# A nanobody interface with a DUF6455 domain protein

The starting design was a nanobody (VHH) modelled against a DUF6455 domain-containing protein from Paracoccaceae. It sat on a largely helical surface, held mainly by its CDR3 loop. Nothing was tested at the bench, and all structures and outcomes here are computational predictions. Residues are numbered sequentially along each chain, not by an antibody scheme.

Target sequence: MYGRKTLNRHAALMNRMAQVLGINLTERMIRGKISGEEWREAVVRCTNCSDPGECMHWLAEHAEAGTDPNARPVAEAPSYCTNKMMMARLRRQITEEELTEDLMPENVAEGEGDGYPGKC

Starting nanobody: QVQLVQSGGGLVQAGGSLRLSCAASVRISSIDHMGWYRQAPGKQRELVADISSDGSTNYADSGKGRFTISRDNAKNTVYLQMNRLKPEDTAVYYCHALTFGYEPILAWGQGTQVTVSS

A model of the two together, with the target as the first chain:
């Protein structure tokens, strides 16, 4: 099993992947769409990826999608990404939320729940 | 454990300016994301601005061009400069910090009221 340094490196790769896919992970956690436990499980899945070098090249090739707010996000994670399904779920949730906002002309509060996580 | 202490805020006339501060109990260079959300009465909490450890910034459309987020590593503090304030900016502003390690940590400041009178 990998040590804390390796786990944290893969957490950073996942954060970078989410940026390229147009997923604001902070917002997803604040809205309760991914838990700390789900995140830890995803990091472990990422450490089992057979193609981390290919992932790094892919991220470099798509860097503008992650850093340019005017760039269109990439639609899908690479086929070898062990977290492709999780990323797709999060991306779909964002799309569904955006469609709800576009269909309602008034300023609509998203999720009437708190959405405010307690201080840790 | 990250603790965030907010300062700034208060009552200001429309067109005025305020600077919010958020001091962290750990070095902010080790925090992946810091920024502010705000919540007006009867509305959901919304992003205002966020700054990443690499210096990248993200602004909500509502404050784009008027608000600037910055950080000062020496003072261990993130600032939100709010200019040309409007009554619509009235809300409680919450500073947040998120570290995306294997064990993610999300912390919030205590909140500060910003009230913009017309």
């Amino acid at each position: 099993m990998y040590g804390r340094k390796t786990l944290n490196r893969h957490a950073a790769l996942m954060n970078r992947m989410a940026q390229v896919l147009g997923i604001n992970l902070t917002e997803r956690m604040i809205r309760g769409k991914i838990s700390g436990e789900e995140w830890r499980e995803a990091v472990v899945r990422c450490t089992n990826c057979s193609d981390p070098g290919e992932c790094m090249h892919w991220l470099a090739e798509h860097a503008e999608a992650g850093t340019d707010p005017n760039a269109r996000p990439v639609a899908e994670a690479p086929s070898y990404c062990t977290n492709k399904m999780m990323m797709a779920r999060l991306r779909r949730q964002i799309t569904e939320e955006e469609l709800t906002e576009d269909l309602m002309p008034e300023n609509v509060a998203e999720g009437e729940g708190d959405g405010y996580p307690g201080k840790c | 454990q990250v603790q965030l202490v907010q300062s700034g805020g208060g009552l200001v006339q429309a067109g005025g300016s305020l600077r919010l501060s958020c001091a962290a109990s750990v070095r902010i260079s080790s925090i992946d994301h810091m920024g502010w959300y705000r919540q007006a009465p009867g509305k959901q909490r919304e992003l205002v601005a966020d700054i990443s450890s690499d210096g990248s910034t993200n602004y909500a459309d509502s404050g784009k061009g008027r608000f600037t987020i910055s950080r000062d590593n020496a003072k261990n503090t993130v600032y939100l400069q709010m200019n040309r304030l409007k009554p619509e900016d009235t809300a409680v502003y919450y500073c947040h910090a998120l570290t995306f390690g294997y064990e993610p940590i999300l912390a919030w400041g205590q909140g500060t009221q910003v009230t913009v009178s017309s």

In CDR3, H96, L98, F100 and P104 covered a patch formed by target L25, T26, M29, G36 and W39, while Y102 reached target L7, R40 and V43. Framework residues Y37 and W108 rested on target I30. Each design below edited the nanobody and was compared with the reference, the best design up to that point.

## The CDR3 loop

Design 1 combined G101D and Y102F. G101 had made a backbone hydrogen bond to target W39, and Y102 had added one to target N8 alongside its packing. The ranking was essentially unchanged, so the reference stayed. Both bonds survived, D101 touched target N8, and F102 kept the tyrosine's contacts while reaching target V44. The hydroxyl therefore seemed dispensable.

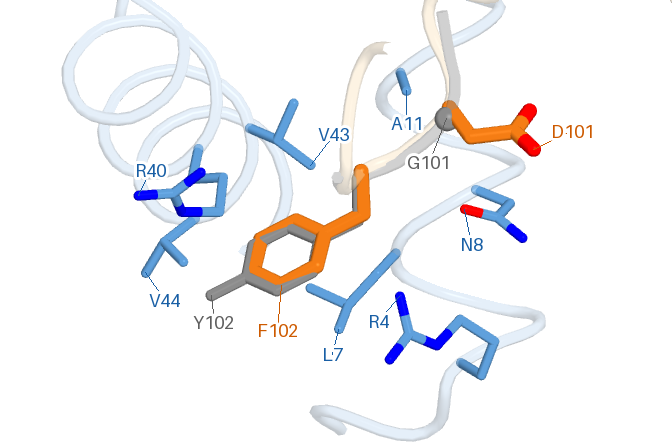
Y102F and G101D near target L7, N8, R40 and V43, with old side chains gray, new ones orange and target residues blue. The close-ups each come from a single predicted structure, whose polar contacts are dashed; some don't hold up in repeat predictions, and the text doesn't count them.

Design 2 paired Y102L with P104A, replacing the ring against target L7, R40 and V43 and the proline against target M29, G36 and W39. It ranked lower and could not be placed with confidence. Lost ring surface or a looser loop could have been responsible.

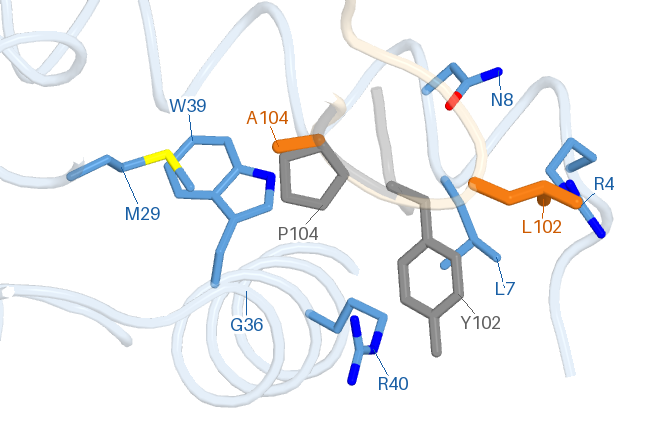
Y102L and P104A, laid onto the earlier pose, near target L7, M29, W39 and R40.

In design 3, F100N and L106V altered a residue lying on target L25, M29 and W39 and another that grazed target I30. The modelled interface deteriorated, leaving no reliable pose. A small amide would cover that greasy patch poorly, although the valine may also have contributed.

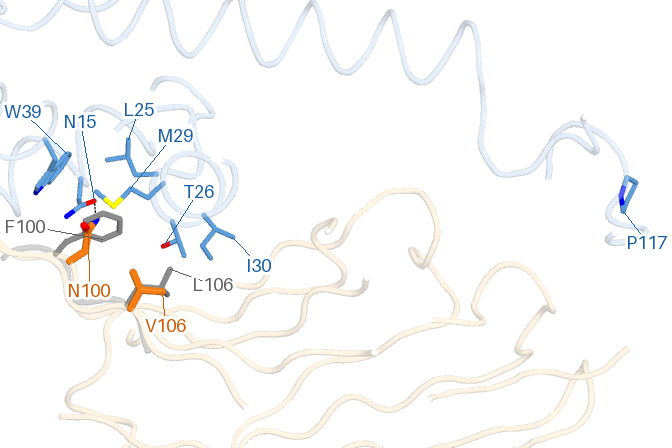
F100N and L106V near target L25, M29, I30 and W39.

Design 4 carried only L106R, at the same marginal contact with target I30. It was expected to be a weaker binder, and its placement was uncertain. So light a contact hardly explained this, though a charge may be unwelcome beside a nonpolar patch.

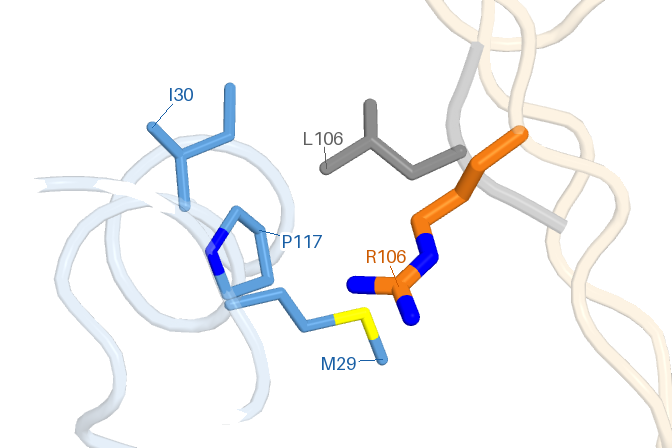
L106R near target M29, I30 and P117.

L98N and F100Y made up design 5. L98 had lain against target T26 and M29, and F100 against target L25, M29 and W39. The design ranked lower, without a dependable pose. Both edits brought polar groups to a mostly hydrophobic surface, and either might have been costly.

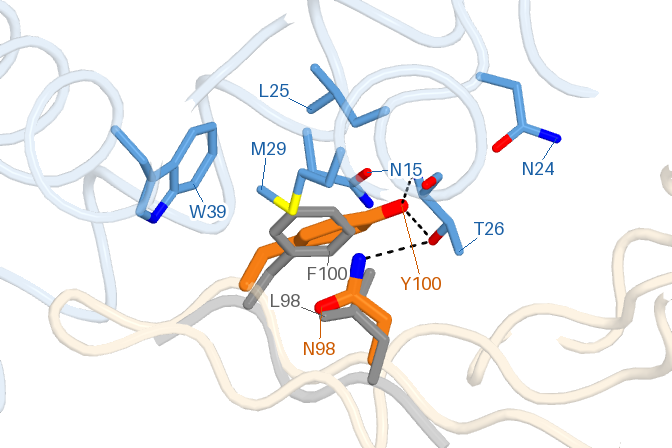
F100Y and L98N near target L25, T26, M29 and W39.

Design 6 introduced Y102E alone, in place of the ring on target L7, R40 and V43. The modelled interface deteriorated and the pose became doubtful. Glutamate could in principle pair with the arginine, but the site apparently needed a broad packing surface more.

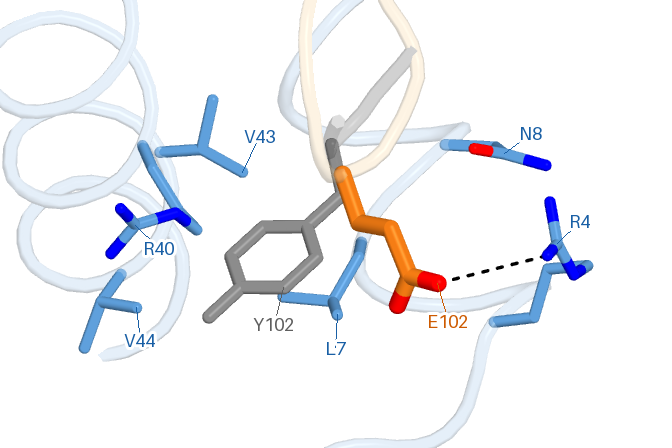
Y102E near target L7, R40 and V43.

Design 7 joined G101N to Y102R, at the positions whose backbones bonded to target W39 and N8. It ranked far lower, with no trustworthy placement. Repulsion from target R40 was a plausible cause, but the asparagine's share could not be separated.

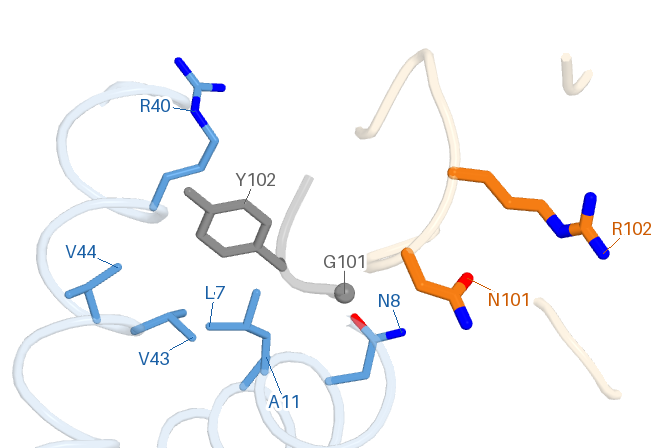
Y102R and G101N, laid onto the earlier pose, near target N8, R40 and V43.

## Position 52 in CDR2

Design 8 made the edit S52Y, where the serine had no consistent contact with the target. It was expected to be a much stronger binder and became the reference. Y52 packed on target Q19, nanobody H33 gained packing and a hydrogen bond with target T26, and nanobody D50 bonded to target N24. The large ring probably bridged a gap and settled the neighbouring residues against the target.

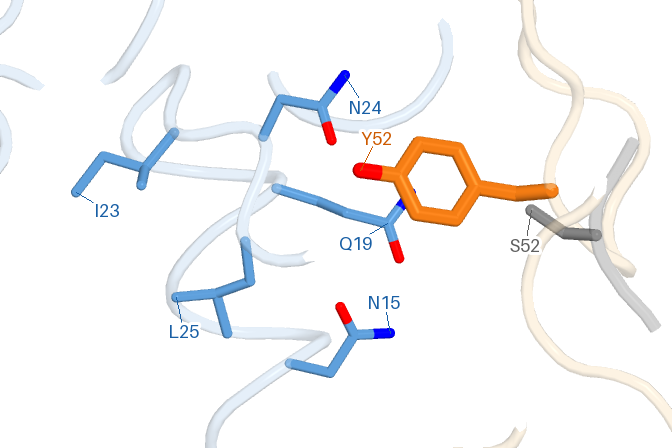
S52Y near target Q19, N24 and L25.

In design 9, Y52T replaced the ring resting on target Q19. The modelled interface deteriorated sharply. Threonine only brushed Q19, and nanobody L106 lost its packing on target I30, although L98 gained contact with target M29. A hydroxyl on a short side chain seemed unable to span the gap.

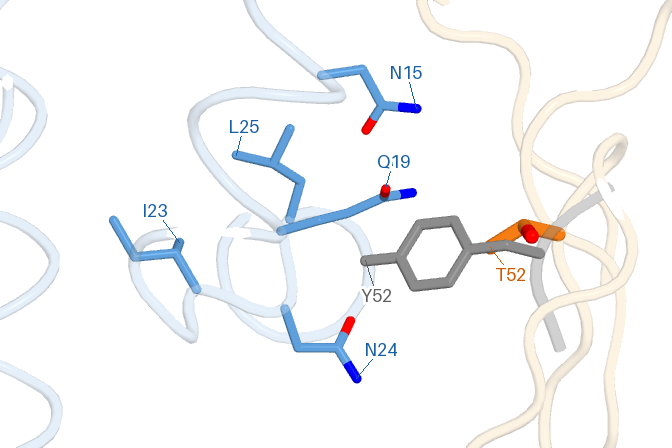
Y52T near target Q19, N24 and L25.

Design 10 tried Y52V at the same contact with target Q19. This too ranked far lower. Valine scarcely reached Q19 and the pose shifted, with nanobody H33 leaving its packing on target T26 to bond with target N15. Since polar and nonpolar replacements fared alike, reach probably mattered.

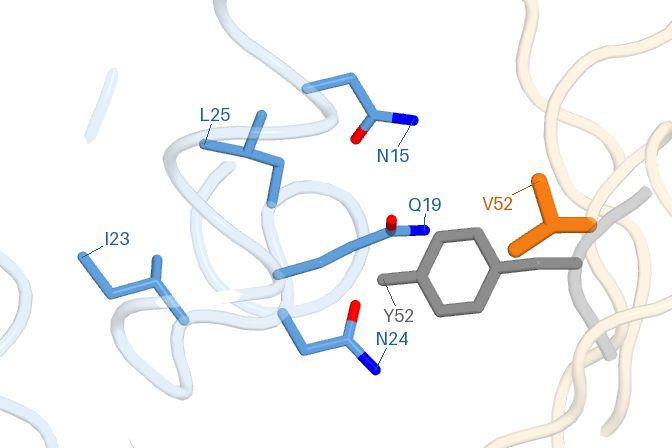
Y52V near target N15, Q19 and N24.

## Around the CDR2 and CDR3 contacts

Design 11 combined D54N and G101L. In the reference, D54 formed a salt bridge with target R16, and G101 bonded through its backbone to target W39. The modelled interface improved, and both edits were carried forward. N54 gave up the salt bridge and lightly touched target Q19 and T67, while L101 kept the backbone bond and packed on target N8. Nanobody F100 also gained target T26, though L106 lost target I30. Added packing may have outweighed the lost charge pair, but neither edit was tested alone.

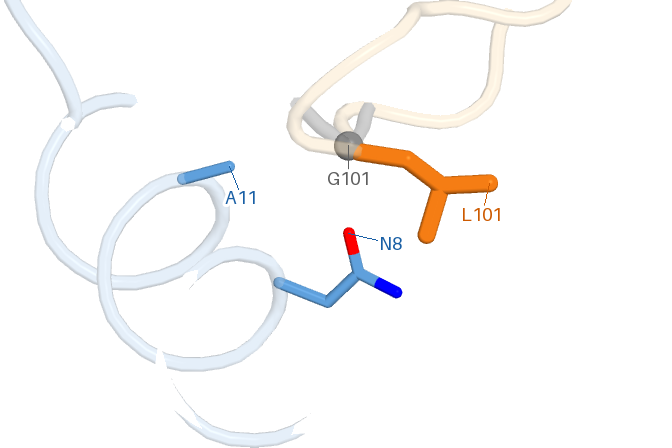
G101L near target N8 and A11.

D50S and H96R, in design 12, replaced a hydrogen-bond partner of target N24 and a residue packed on target I30. A much weaker binder was predicted. The pose moved, S50 bonded to target E106 instead, and R96 only skimmed target I30 and A109. Nanobody H33, Y37 and Y52 lost interactions with target T26, I30 and Q19, respectively, suggesting that one or both original residues had helped position the nanobody.

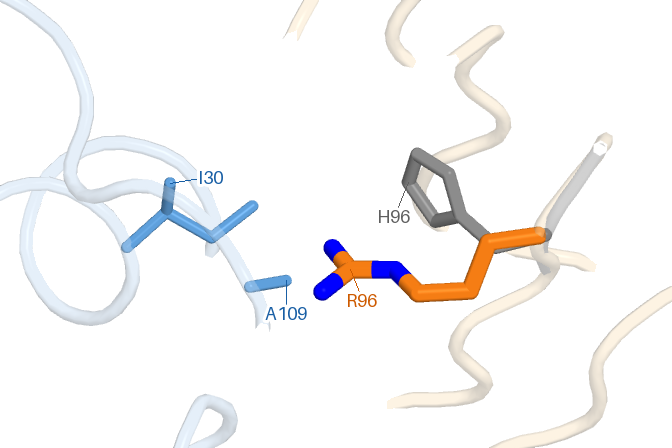
H96R near target I30 and A109, with the old binder laid onto the new pose.

Design 13 trimmed a single side chain with Y102A, where the tyrosine now contacted target R4, L7, R40 and V43. It ranked lower. Alanine retained the backbone bond to target N8 but packed only on target L7, which pointed to the ring itself as a source of predicted binding.

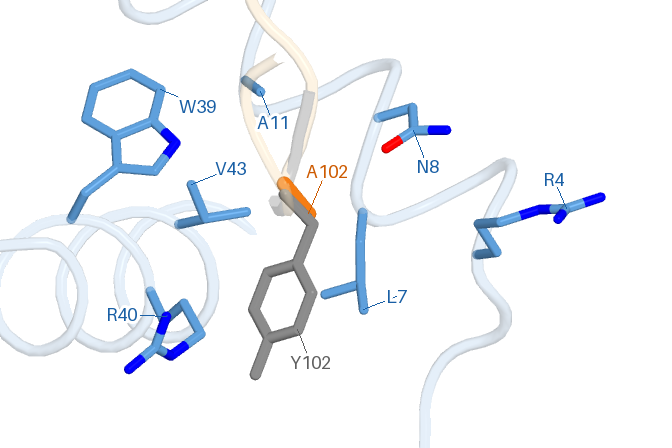
Y102A near target R4, L7, R40 and V43.

## The surface around target T26 and I30

Design 14 brought together H33N in CDR1 and L98F in CDR3. H33 had packed on and hydrogen-bonded to target T26, and L98 had covered target T26 and M29. The design was expected to be a stronger binder and became the reference with both edits. N33 kept the packing without the bond, F98 kept the leucine's partners, and nanobody P104 lost target M29. Meanwhile, nanobody Y52 gained hydrogen bonds to target N24 and the backbone of target L25 and T26. The smaller asparagine may have made room for the tyrosine, or the phenylalanine may have seated the loop better.

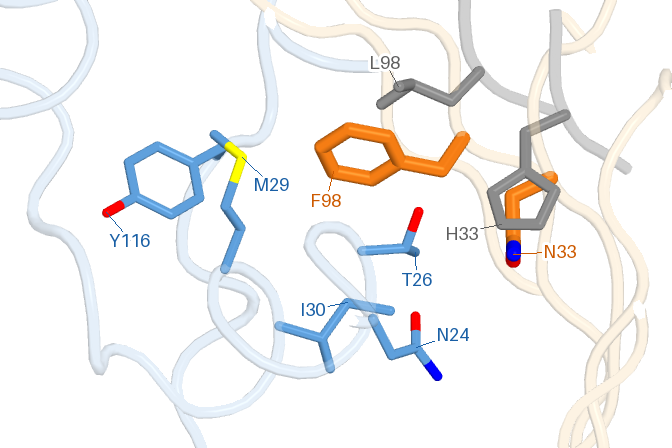
L98F and H33N near target N24, T26 and M29.

Design 15 made the conservative edit L106I, where leucine was again resting on target I30. The ranking held about level, and the reference was retained. I106 had no stable target contact, so this packing probably contributed little.

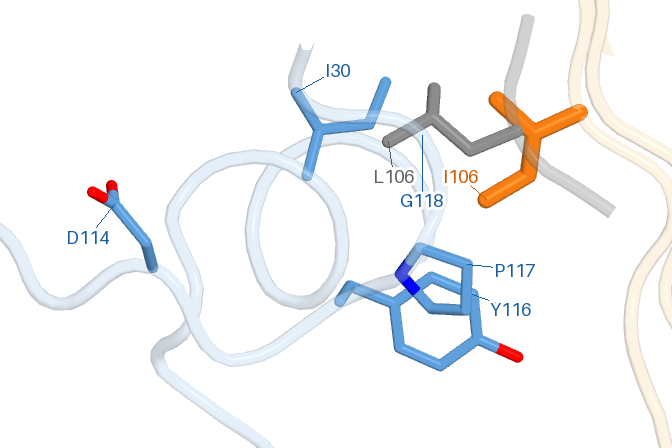
L106I near target I30, Y116 and P117.

Design 16 paired D32E with Y52K. D32 had grazed target N15, whereas Y52 packed on target Q19 and bonded to target N24, L25 and T26. The modelled interface deteriorated severely. E32 remained peripheral, near target A12 and N15. K52 still reached Q19 but made none of the tyrosine's hydrogen bonds, and nanobody N54 and N58 also lost contacts. Length alone seemed insufficient at position 52, although D32E could have shared the blame.

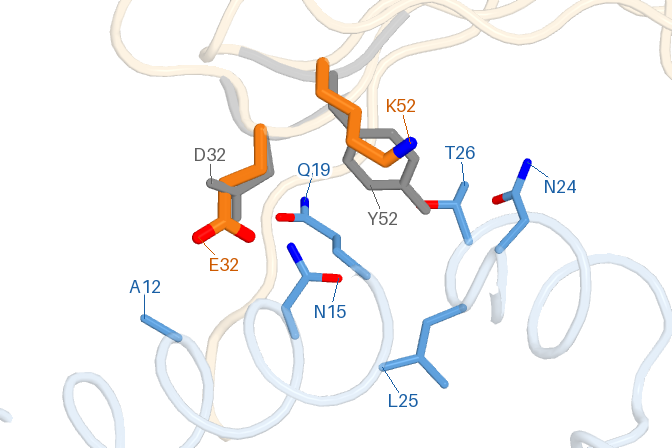
Y52K and D32E near target N15, Q19, N24 and T26.

In design 17, F100I and I105Q changed a ring spanning target N15, L25, T26, M29 and W39, and a residue with no lasting contact. It ranked lower. I100 no longer reached target T26 or M29, and Q105 stayed clear of the target. Nanobody F98 gained target I30, but Y52 lost its bonds to target L25 and T26. The smaller side chain at 100 was the likelier cause, though it was not isolated.

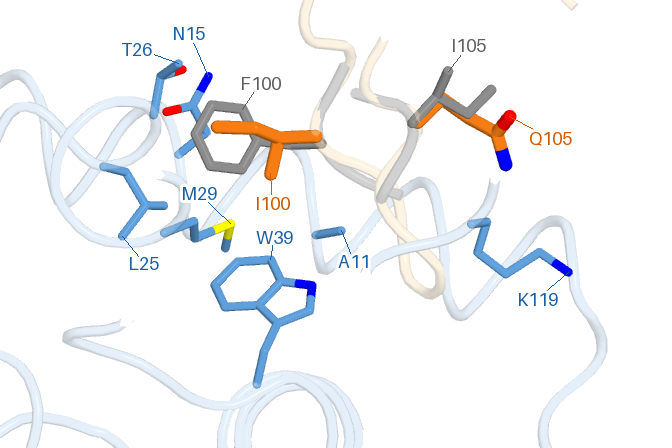
F100I and I105Q near target L25, T26, M29 and W39.

## What the target favors

The best design overall was design 14, carrying H33N, S52Y, D54N, L98F and G101L. It ranked far higher than the start, and its interface was predicted with confidence.

Final nanobody: QVQLVQSGGGLVQAGGSLRLSCAASVRISSIDNMGWYRQAPGKQRELVADIYSNGSTNYADSGKGRFTISRDNAKNTVYLQMNRLKPEDTAVYYCHAFTFLYEPILAWGQGTQVTVSS

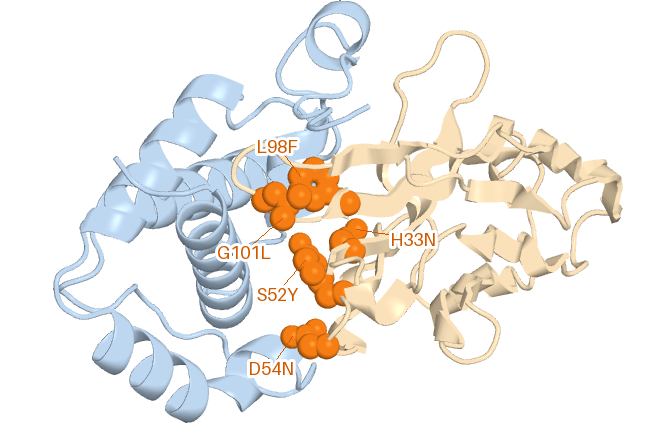
The final complex, with the target pale blue, the binder pale orange and the side chains that differ from the start as orange spheres.

The predictions favored aromatic side chains at the main nanobody contacts. Position 52 did best with tyrosine, which could both pack on target Q19 and hydrogen-bond along target N24 to T26. Position 102 suited tyrosine, or apparently phenylalanine, against target L7, R40 and V43. Phenylalanines at 98 and 100 covered the patch around target T26, M29 and W39, though the evidence there came from paired edits.

Around these, the models favored keeping D50 by target N24, H96 and the framework's Y37 and W108 on target I30, and the backbone bonds from positions 101 and 102. N33, N54 and L101 belonged to favorable pairs, with their individual value unresolved. The predictions argued against short side chains at 52, small or charged ones at 102 and arginine at 106, and more tentatively against lysine at 52 and polar groups at 98 and 100.